The target was the multidrug transporter MatE from Neisseriaceae, possibly just one domain of it.

Target sequence: MFEAFILGFWIIWSSGRNVRAVSEGLGFTIIAILVRQLSAFDMPMIDTYWMVFNGALWAFASTVFYIVGRFSGSFMTSCVFAAIAGVGYFQLLQHLPKWVHNWLA

Starting binder, a 70-residue minibinder: PDLDDLFDLEEVIREIRVGIRLLRLYQRVYRKIKRILKKYGGKDPEAAAREIIEEVREAIEEFAEILAAA

The predicted pose of the binder on its target:
Amino acid sequence: MFEAFILGFWIIWSSGRNVRAVSEGLGFTIIAILVRQLSAFDMPMIDTYWMVFNGALWAFASTVFYIVGRFSGSFMTSCVFAAIAGVGYFQLLQHLPKWVHNWLA
Amino acid sequence: PDLDDLFDLEEVIREIRVGIRLLRLYQRVYRKIKRILKKYGGKDPEAAAREIIEEVREAIEEFAEILAAA
């Protein structure tokens, strides 16, 4: 949940900058991994599931940063993209564990 | 679209290294906190809290140093 809000803020912050989408998505994904670990307070199991799960989230975040960089023309437009991206990221977090588990089964 | 507009391989590798350093920091702090909790076993929660707060303070400083070097 907190990751979605962080993504929204990050989109608004990055909208005033000239950034590469993949690098910005990676930076966000690293922060999201840490936030997720802090919330769960456990030892992460870094395996194929972990890599695919976070890789998919990185791909989503990168796509969002690319779209915002390409199509955002104002602060209001950036806020709209941030809201949509946040909802989309939250939805992805809820469904992705099932999807990745099915992919790796 | 030009691939240089999407990413730079050197930048991506650098970010991955930072990510690995931050994850290792988390793992180190996690182990230290679990050790502190085991050490006191609920017998002296005030002492455990003081040690955990100090470890968290140190972790925040190291986290900031890793980000500043990136």

The site ran from the target's Arg20, along a largely hydrophobic helical surface including Val22, Leu26 and Leu34, to a loop bearing Phe41, Asp42 and Met43. All structures and binding effects were predicted by computer, not measured. Each round was compared with the baseline, the best design so far.

## Round 1: Val12

The binder bearing valine 12 to tyrosine was predicted to engage the target far less tightly than the baseline. Val12, in the first helix, had only grazed the target's Val22, Ser23, Leu26 and Trp58. The variant had no reliable pose, perhaps because the ring needed more room.

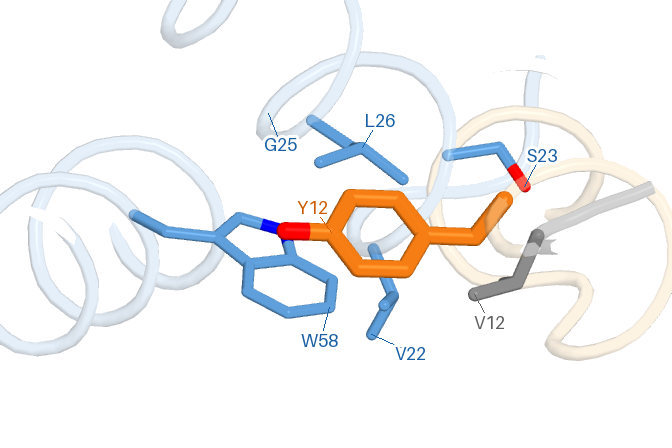
Valine 12 to tyrosine, overlaid on the earlier pose near Val22, Ser23, Leu26 and Trp58, with the old side chain gray, the new orange and target residues blue. Throughout, dashed lines are the polar contacts of just the one model drawn; the discussion ignores those that don't recur across predictions.

## Round 2: Leu6

With leucine 6 to aspartate, predicted affinity decreased sharply. Leu6, in the binder's opening loop, had packed against the target's Tyr66 and hydrogen-bonded to Val22, backbone to backbone. No dependable pose emerged; a charged carboxylate probably suited this hydrophobic spot poorly.

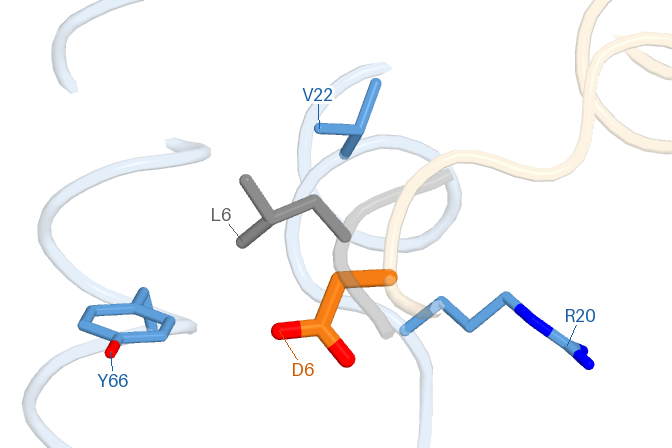
Leucine 6 to aspartate, with the target's Arg20, Val22 and Tyr66.

## Round 3: Leu23 and Tyr30

In silico, leucine 23 to methionine plus tyrosine 30 to methionine greatly lowered affinity. The binder's Leu23 had rested on the target's Ile46, and Tyr30 on Phe41, Asp42 and Met43. The variant could not be placed with confidence, and either swap might have been responsible.

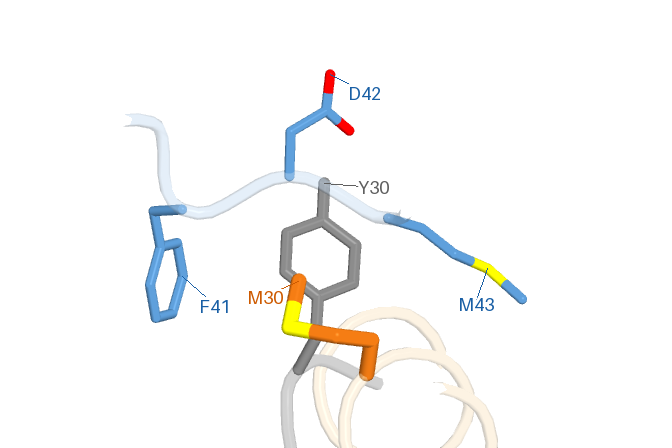
Tyrosine 30 to methionine, with the target's Phe41, Asp42 and Met43.

## Round 4: Glu11

Glutamate 11 to threonine rendered the modelled binder much less sticky. Glu11 had formed a salt bridge with the target's Arg20 and a hydrogen bond with Ser23. The new pose was uncertain, but short, neutral threonine presumably lacked both the reach and the charge.

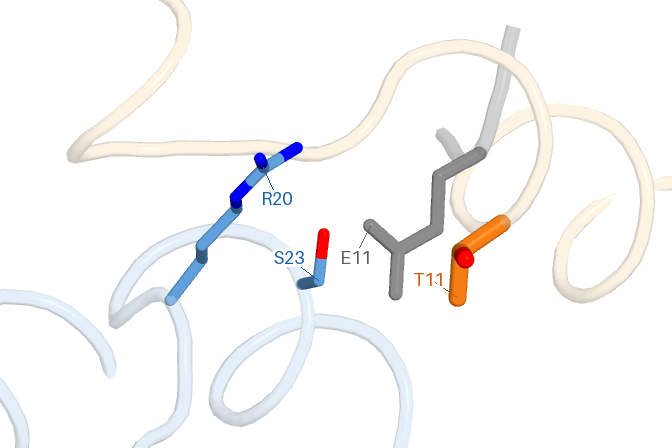
Glutamate 11 to threonine, with the target's Arg20 and Ser23.

## Round 5: Glu11

Predicted binding under glutamate 11 to glutamine was impaired, again without a trustworthy pose. Glutamine kept the length but could not form a salt bridge with the target's Arg20. Its smaller penalty, compared with threonine, suggested that reach and charge both mattered.

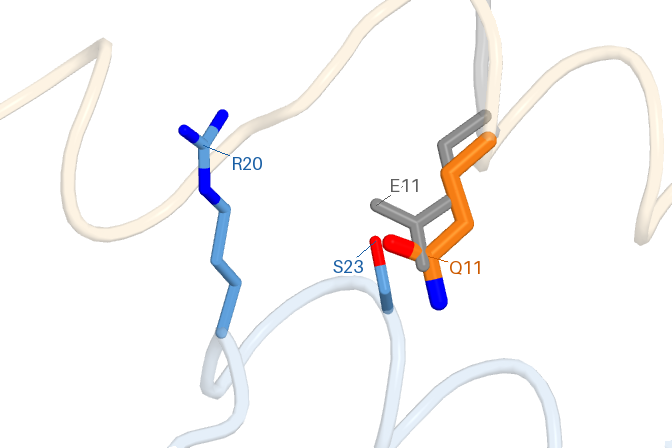
Glutamate 11 to glutamine, with the target's Arg20 and Ser23.

## Round 6: Asp4 and Ile33

With aspartate 4 to arginine and isoleucine 33 to proline, the computed hold loosened greatly. Asp4 had made a backbone hydrogen bond to the target's Arg20, and Ile33 had packed on Phe41. No convincing pose remained. Repulsion between arginines and a proline-disrupted helix were both plausible causes.

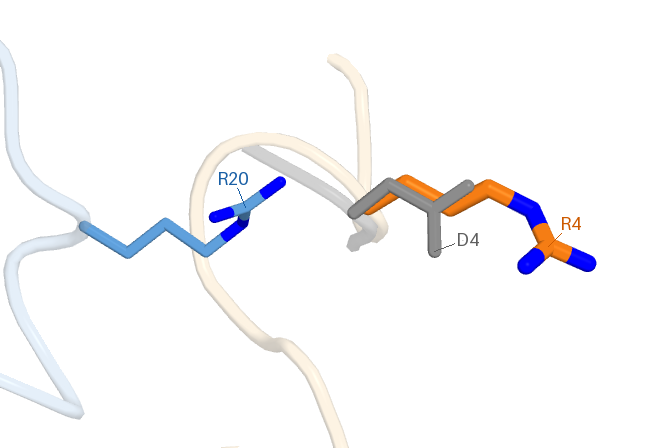
Aspartate 4 to arginine, with the target's Arg20.

## Round 7: Phe7

The binder bearing phenylalanine 7 to methionine was predicted to engage more tightly and became the baseline. Both loop side chains packed against the target's Val22, and the binder's Glu11 lost its hydrogen bond to Ser23. The contacts did not explain the gain, though flexible methionine may have fitted more comfortably.

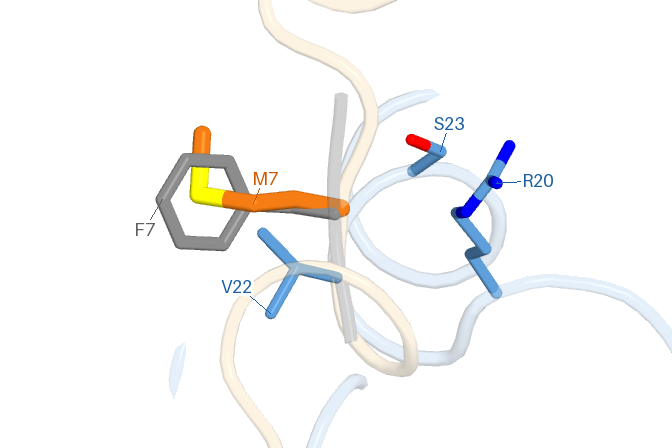
Phenylalanine 7 to methionine, with the target's Arg20, Val22 and Ser23.

## Round 8: Asp5

With aspartate 5 to glutamate, predicted affinity increased, and this swap joined Met7 in the baseline. Either acid only brushed the target's Arg20 and Ala21, so the contacts offered no clear reason.

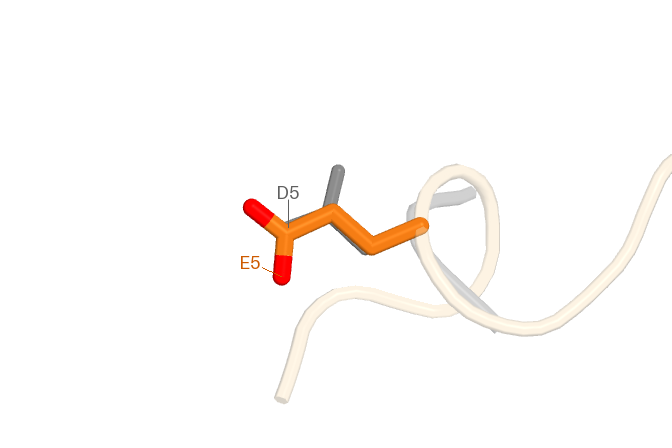
Aspartate 5 to glutamate, with no target residue close enough to draw.

## Round 9: Ile16

In silico, isoleucine 16 to leucine lowered affinity. Ile16 had scarcely reached the target's Leu26. Leucine packed against it, but the binder's Val12 lost its own contact there, while Gln27 gained one with the target's Pro44. The packing was apparently redistributed without benefit.

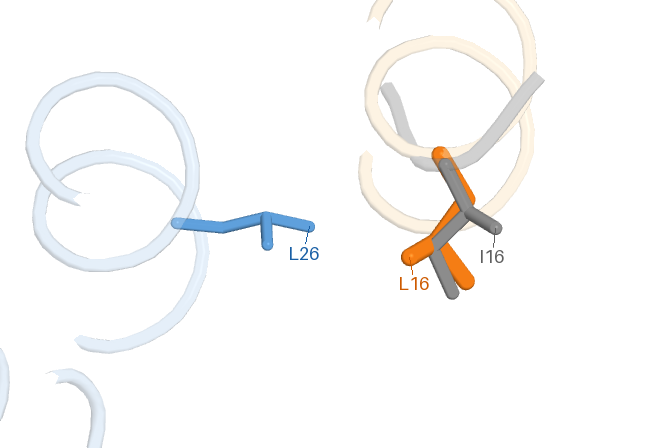
Isoleucine 16 to leucine, with the target's Leu26.

## Round 10: Glu15

Glutamate 15 to histidine made the modelled binder far less sticky. Glu15 had packed on the target's Ser23 and Leu26 and hydrogen-bonded to the Gly27 backbone; histidine kept only Leu26. The binder's Glu11 regained its bond to Ser23, but Leu23 lost contact with the target's Trp50. The polar ring may have been an awkward substitute.

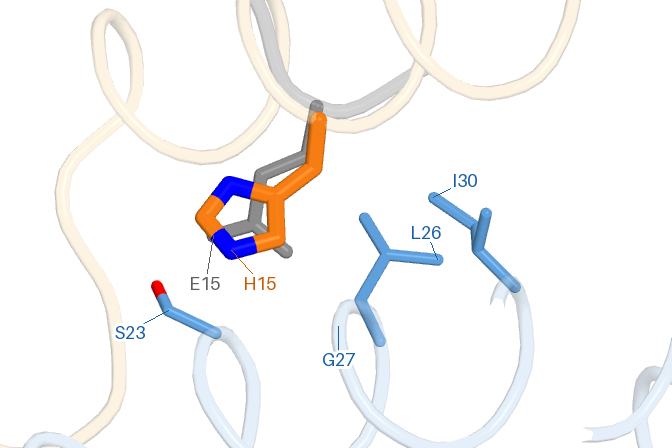
Glutamate 15 to histidine, with the target's Ser23, Leu26, Gly27 and Ile30.

## Round 11: Ile16

Predicted binding under isoleucine 16 to phenylalanine was severely impaired. The ring packed on the target's Leu26 and reached Trp58, while the binder's Val12 again lost Leu26. These contacts did not account for so large a drop.

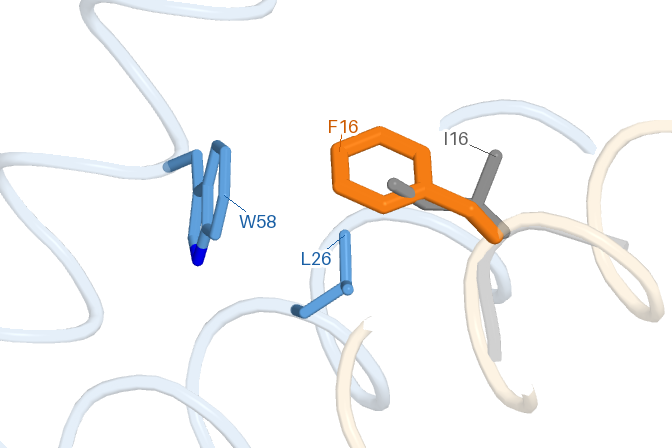
Isoleucine 16 to phenylalanine, with the target's Leu26 and Trp58.

## Round 12: Lys34

With lysine 34 to methionine, the computed hold loosened greatly. Lys34 had no lasting target contact, whereas methionine packed on the target's Phe41. The binder's Gln27 gained Pro44 and its Leu23 lost Trp50, hinting that the helix had shifted unfavorably.

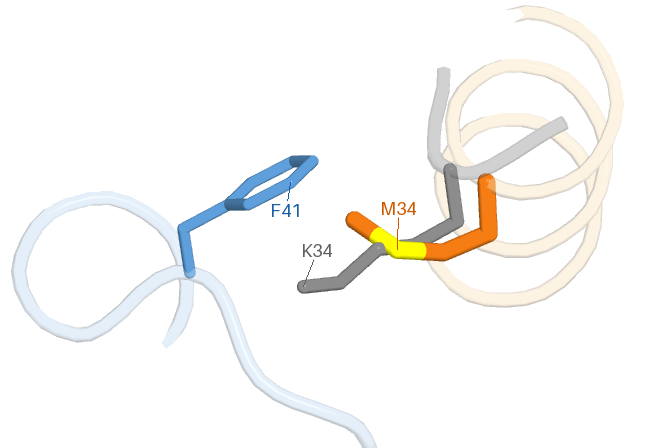
Lysine 34 to methionine, with the target's Phe41.

## Round 13: Tyr30

The binder bearing tyrosine 30 to histidine was predicted to engage far less tightly, and its placement was unresolved. Tyrosine had covered the target's Phe41, Asp42 and Met43, a surface probably too broad for the smaller, more polar ring.

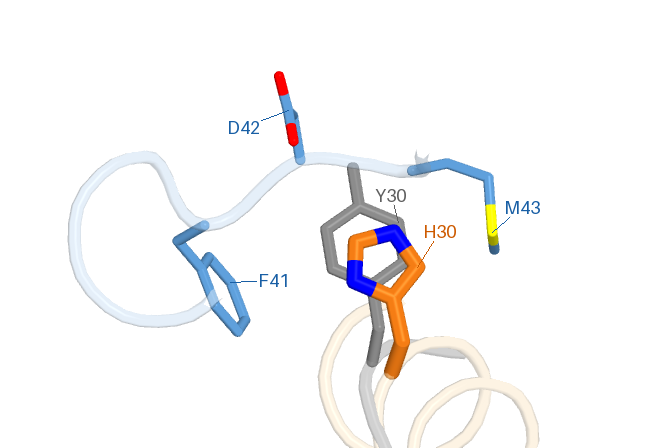
Tyrosine 30 to histidine, overlaid on the earlier pose beside the target's Phe41, Asp42 and Met43.

## Round 14: Gln27 and Leu67

With glutamine 27 to methionine and leucine 67 to valine, predicted affinity decreased steeply. Gln27 had packed on the target's Met43, while Leu67, in the second helix, had no persistent target contact. No reliable pose emerged, and this round could not separate the swaps.

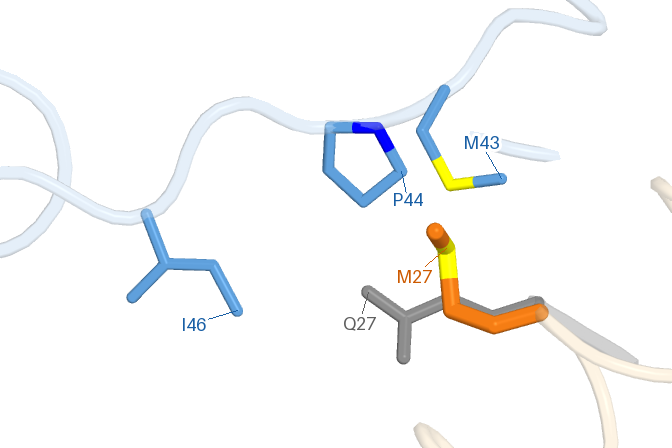
Glutamine 27 to methionine, overlaid on the earlier pose near the target's Met43, Pro44 and Ile46.

## Round 15: Gln27

In silico, glutamine 27 to methionine alone greatly lowered affinity and left the pose uncertain, so it could have accounted for the previous result. Glutamine's polar tip may have mattered, though its packing on the target's Met43 did not reveal why.

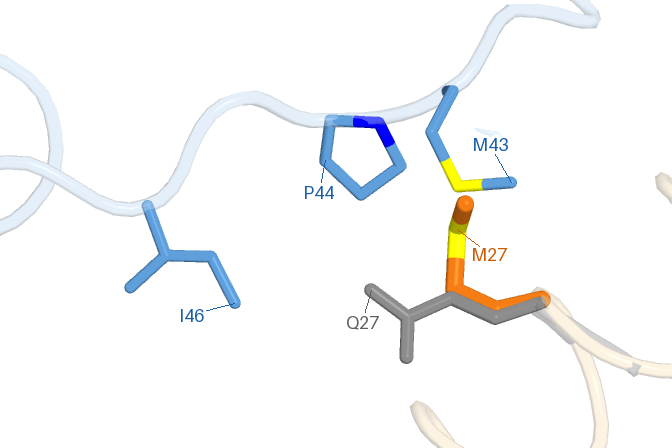
Glutamine 27 to methionine, overlaid on the earlier pose with the target's Met43, Pro44 and Ile46.

## Round 16: Glu15 and Ile16

Glutamate 15 to leucine together with isoleucine 16 to phenylalanine rendered the modelled binder stickier, and both entered the baseline. Leu15 kept the target's Leu26 but gave up Ser23 and Gly27, while Phe16 packed on Leu26 and Trp58. The target's Ser23 gained hydrogen bonds with the binder's Glu11 and, through the backbone, Asp8. The binder's Val12 lost Leu26, and its Leu22 lost Leu34.

Phe16 alone had fared badly, so the two hydrophobic neighbors may have worked as a patch. Leu15 was never tested alone, however, and its share remained unknown.

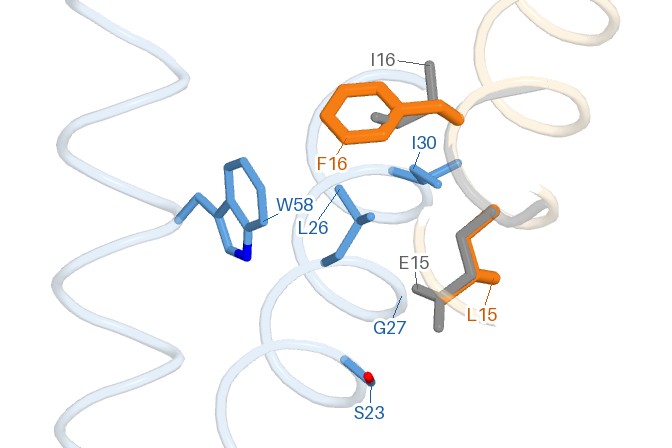
Glutamate 15 to leucine and isoleucine 16 to phenylalanine, with the target's Ser23, Leu26, Gly27, Ile30 and Trp58.

## Round 17: Asp4

Predicted binding under aspartate 4 to glutamate was essentially preserved, and the baseline stayed. Both acids made the backbone hydrogen bond to the target's Arg20, so side-chain length seemed to matter little.

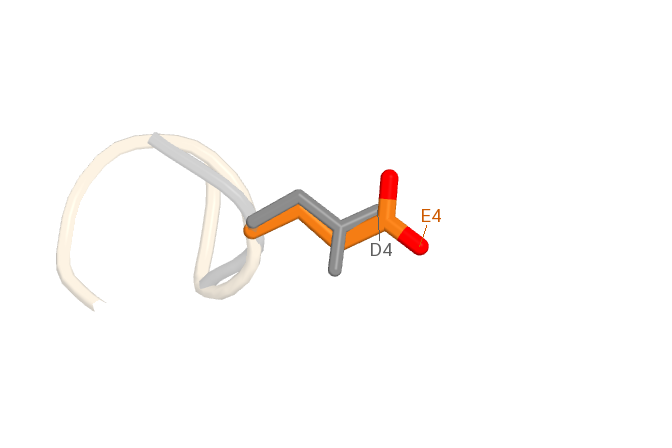
Aspartate 4 to glutamate, with no target residue near enough to draw.

## What the target wanted

The best design came from round 16. It carried Glu5, Met7, Leu15 and Phe16, had a confidently modelled interface, and was predicted to bind far better than the start.

Final sequence: PDLDELMDLEEVIRLFRVGIRLLRLYQRVYRKIKRILKKYGGKDPEAAAREIIEEVREAIEEFAEILAAA

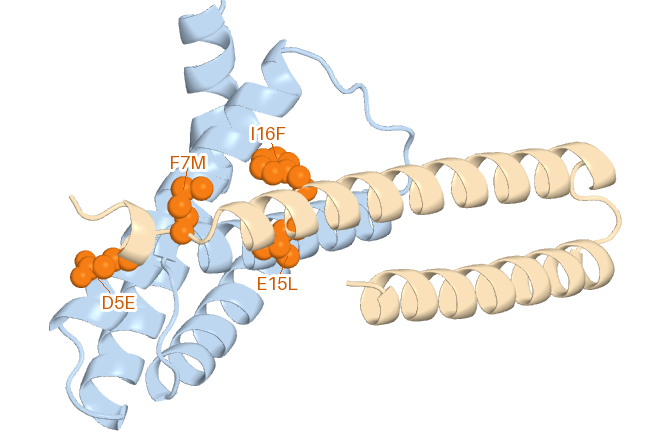
The final complex, with the target pale blue, the binder pale orange and side chains that differ from the start as orange spheres.

Near the target's Arg20, Val22 and Tyr66, the predictions favored a binder loop with backbone hydrogen bonds, hydrophobic Leu6 and Met7, and glutamate at position 5; either acid served at position 4. They preferred Glu11 beside Ser23 to neutral replacements, although its salt bridge was absent from the final model. Against the target's Leu26 and Trp58, they favored hydrophobic Leu15 and Phe16 together.

Farther along, the binder's Leu23 packed on Ile46 and Trp50, while Tyr26, never varied, hydrogen-bonded to the backbone of Gln37 and Asp42. Around the target's Phe41 and Met43, the predictions favored keeping the large ring of Tyr30 and polar Gln27.

They disfavored aspartate at binder position 6, tyrosine at 12, histidine at 15 or 30, methionine at 27 or 34, and leucine or phenylalanine at 16 while Glu15 remained. An added hydrophobic contact did not by itself ensure tighter predicted binding.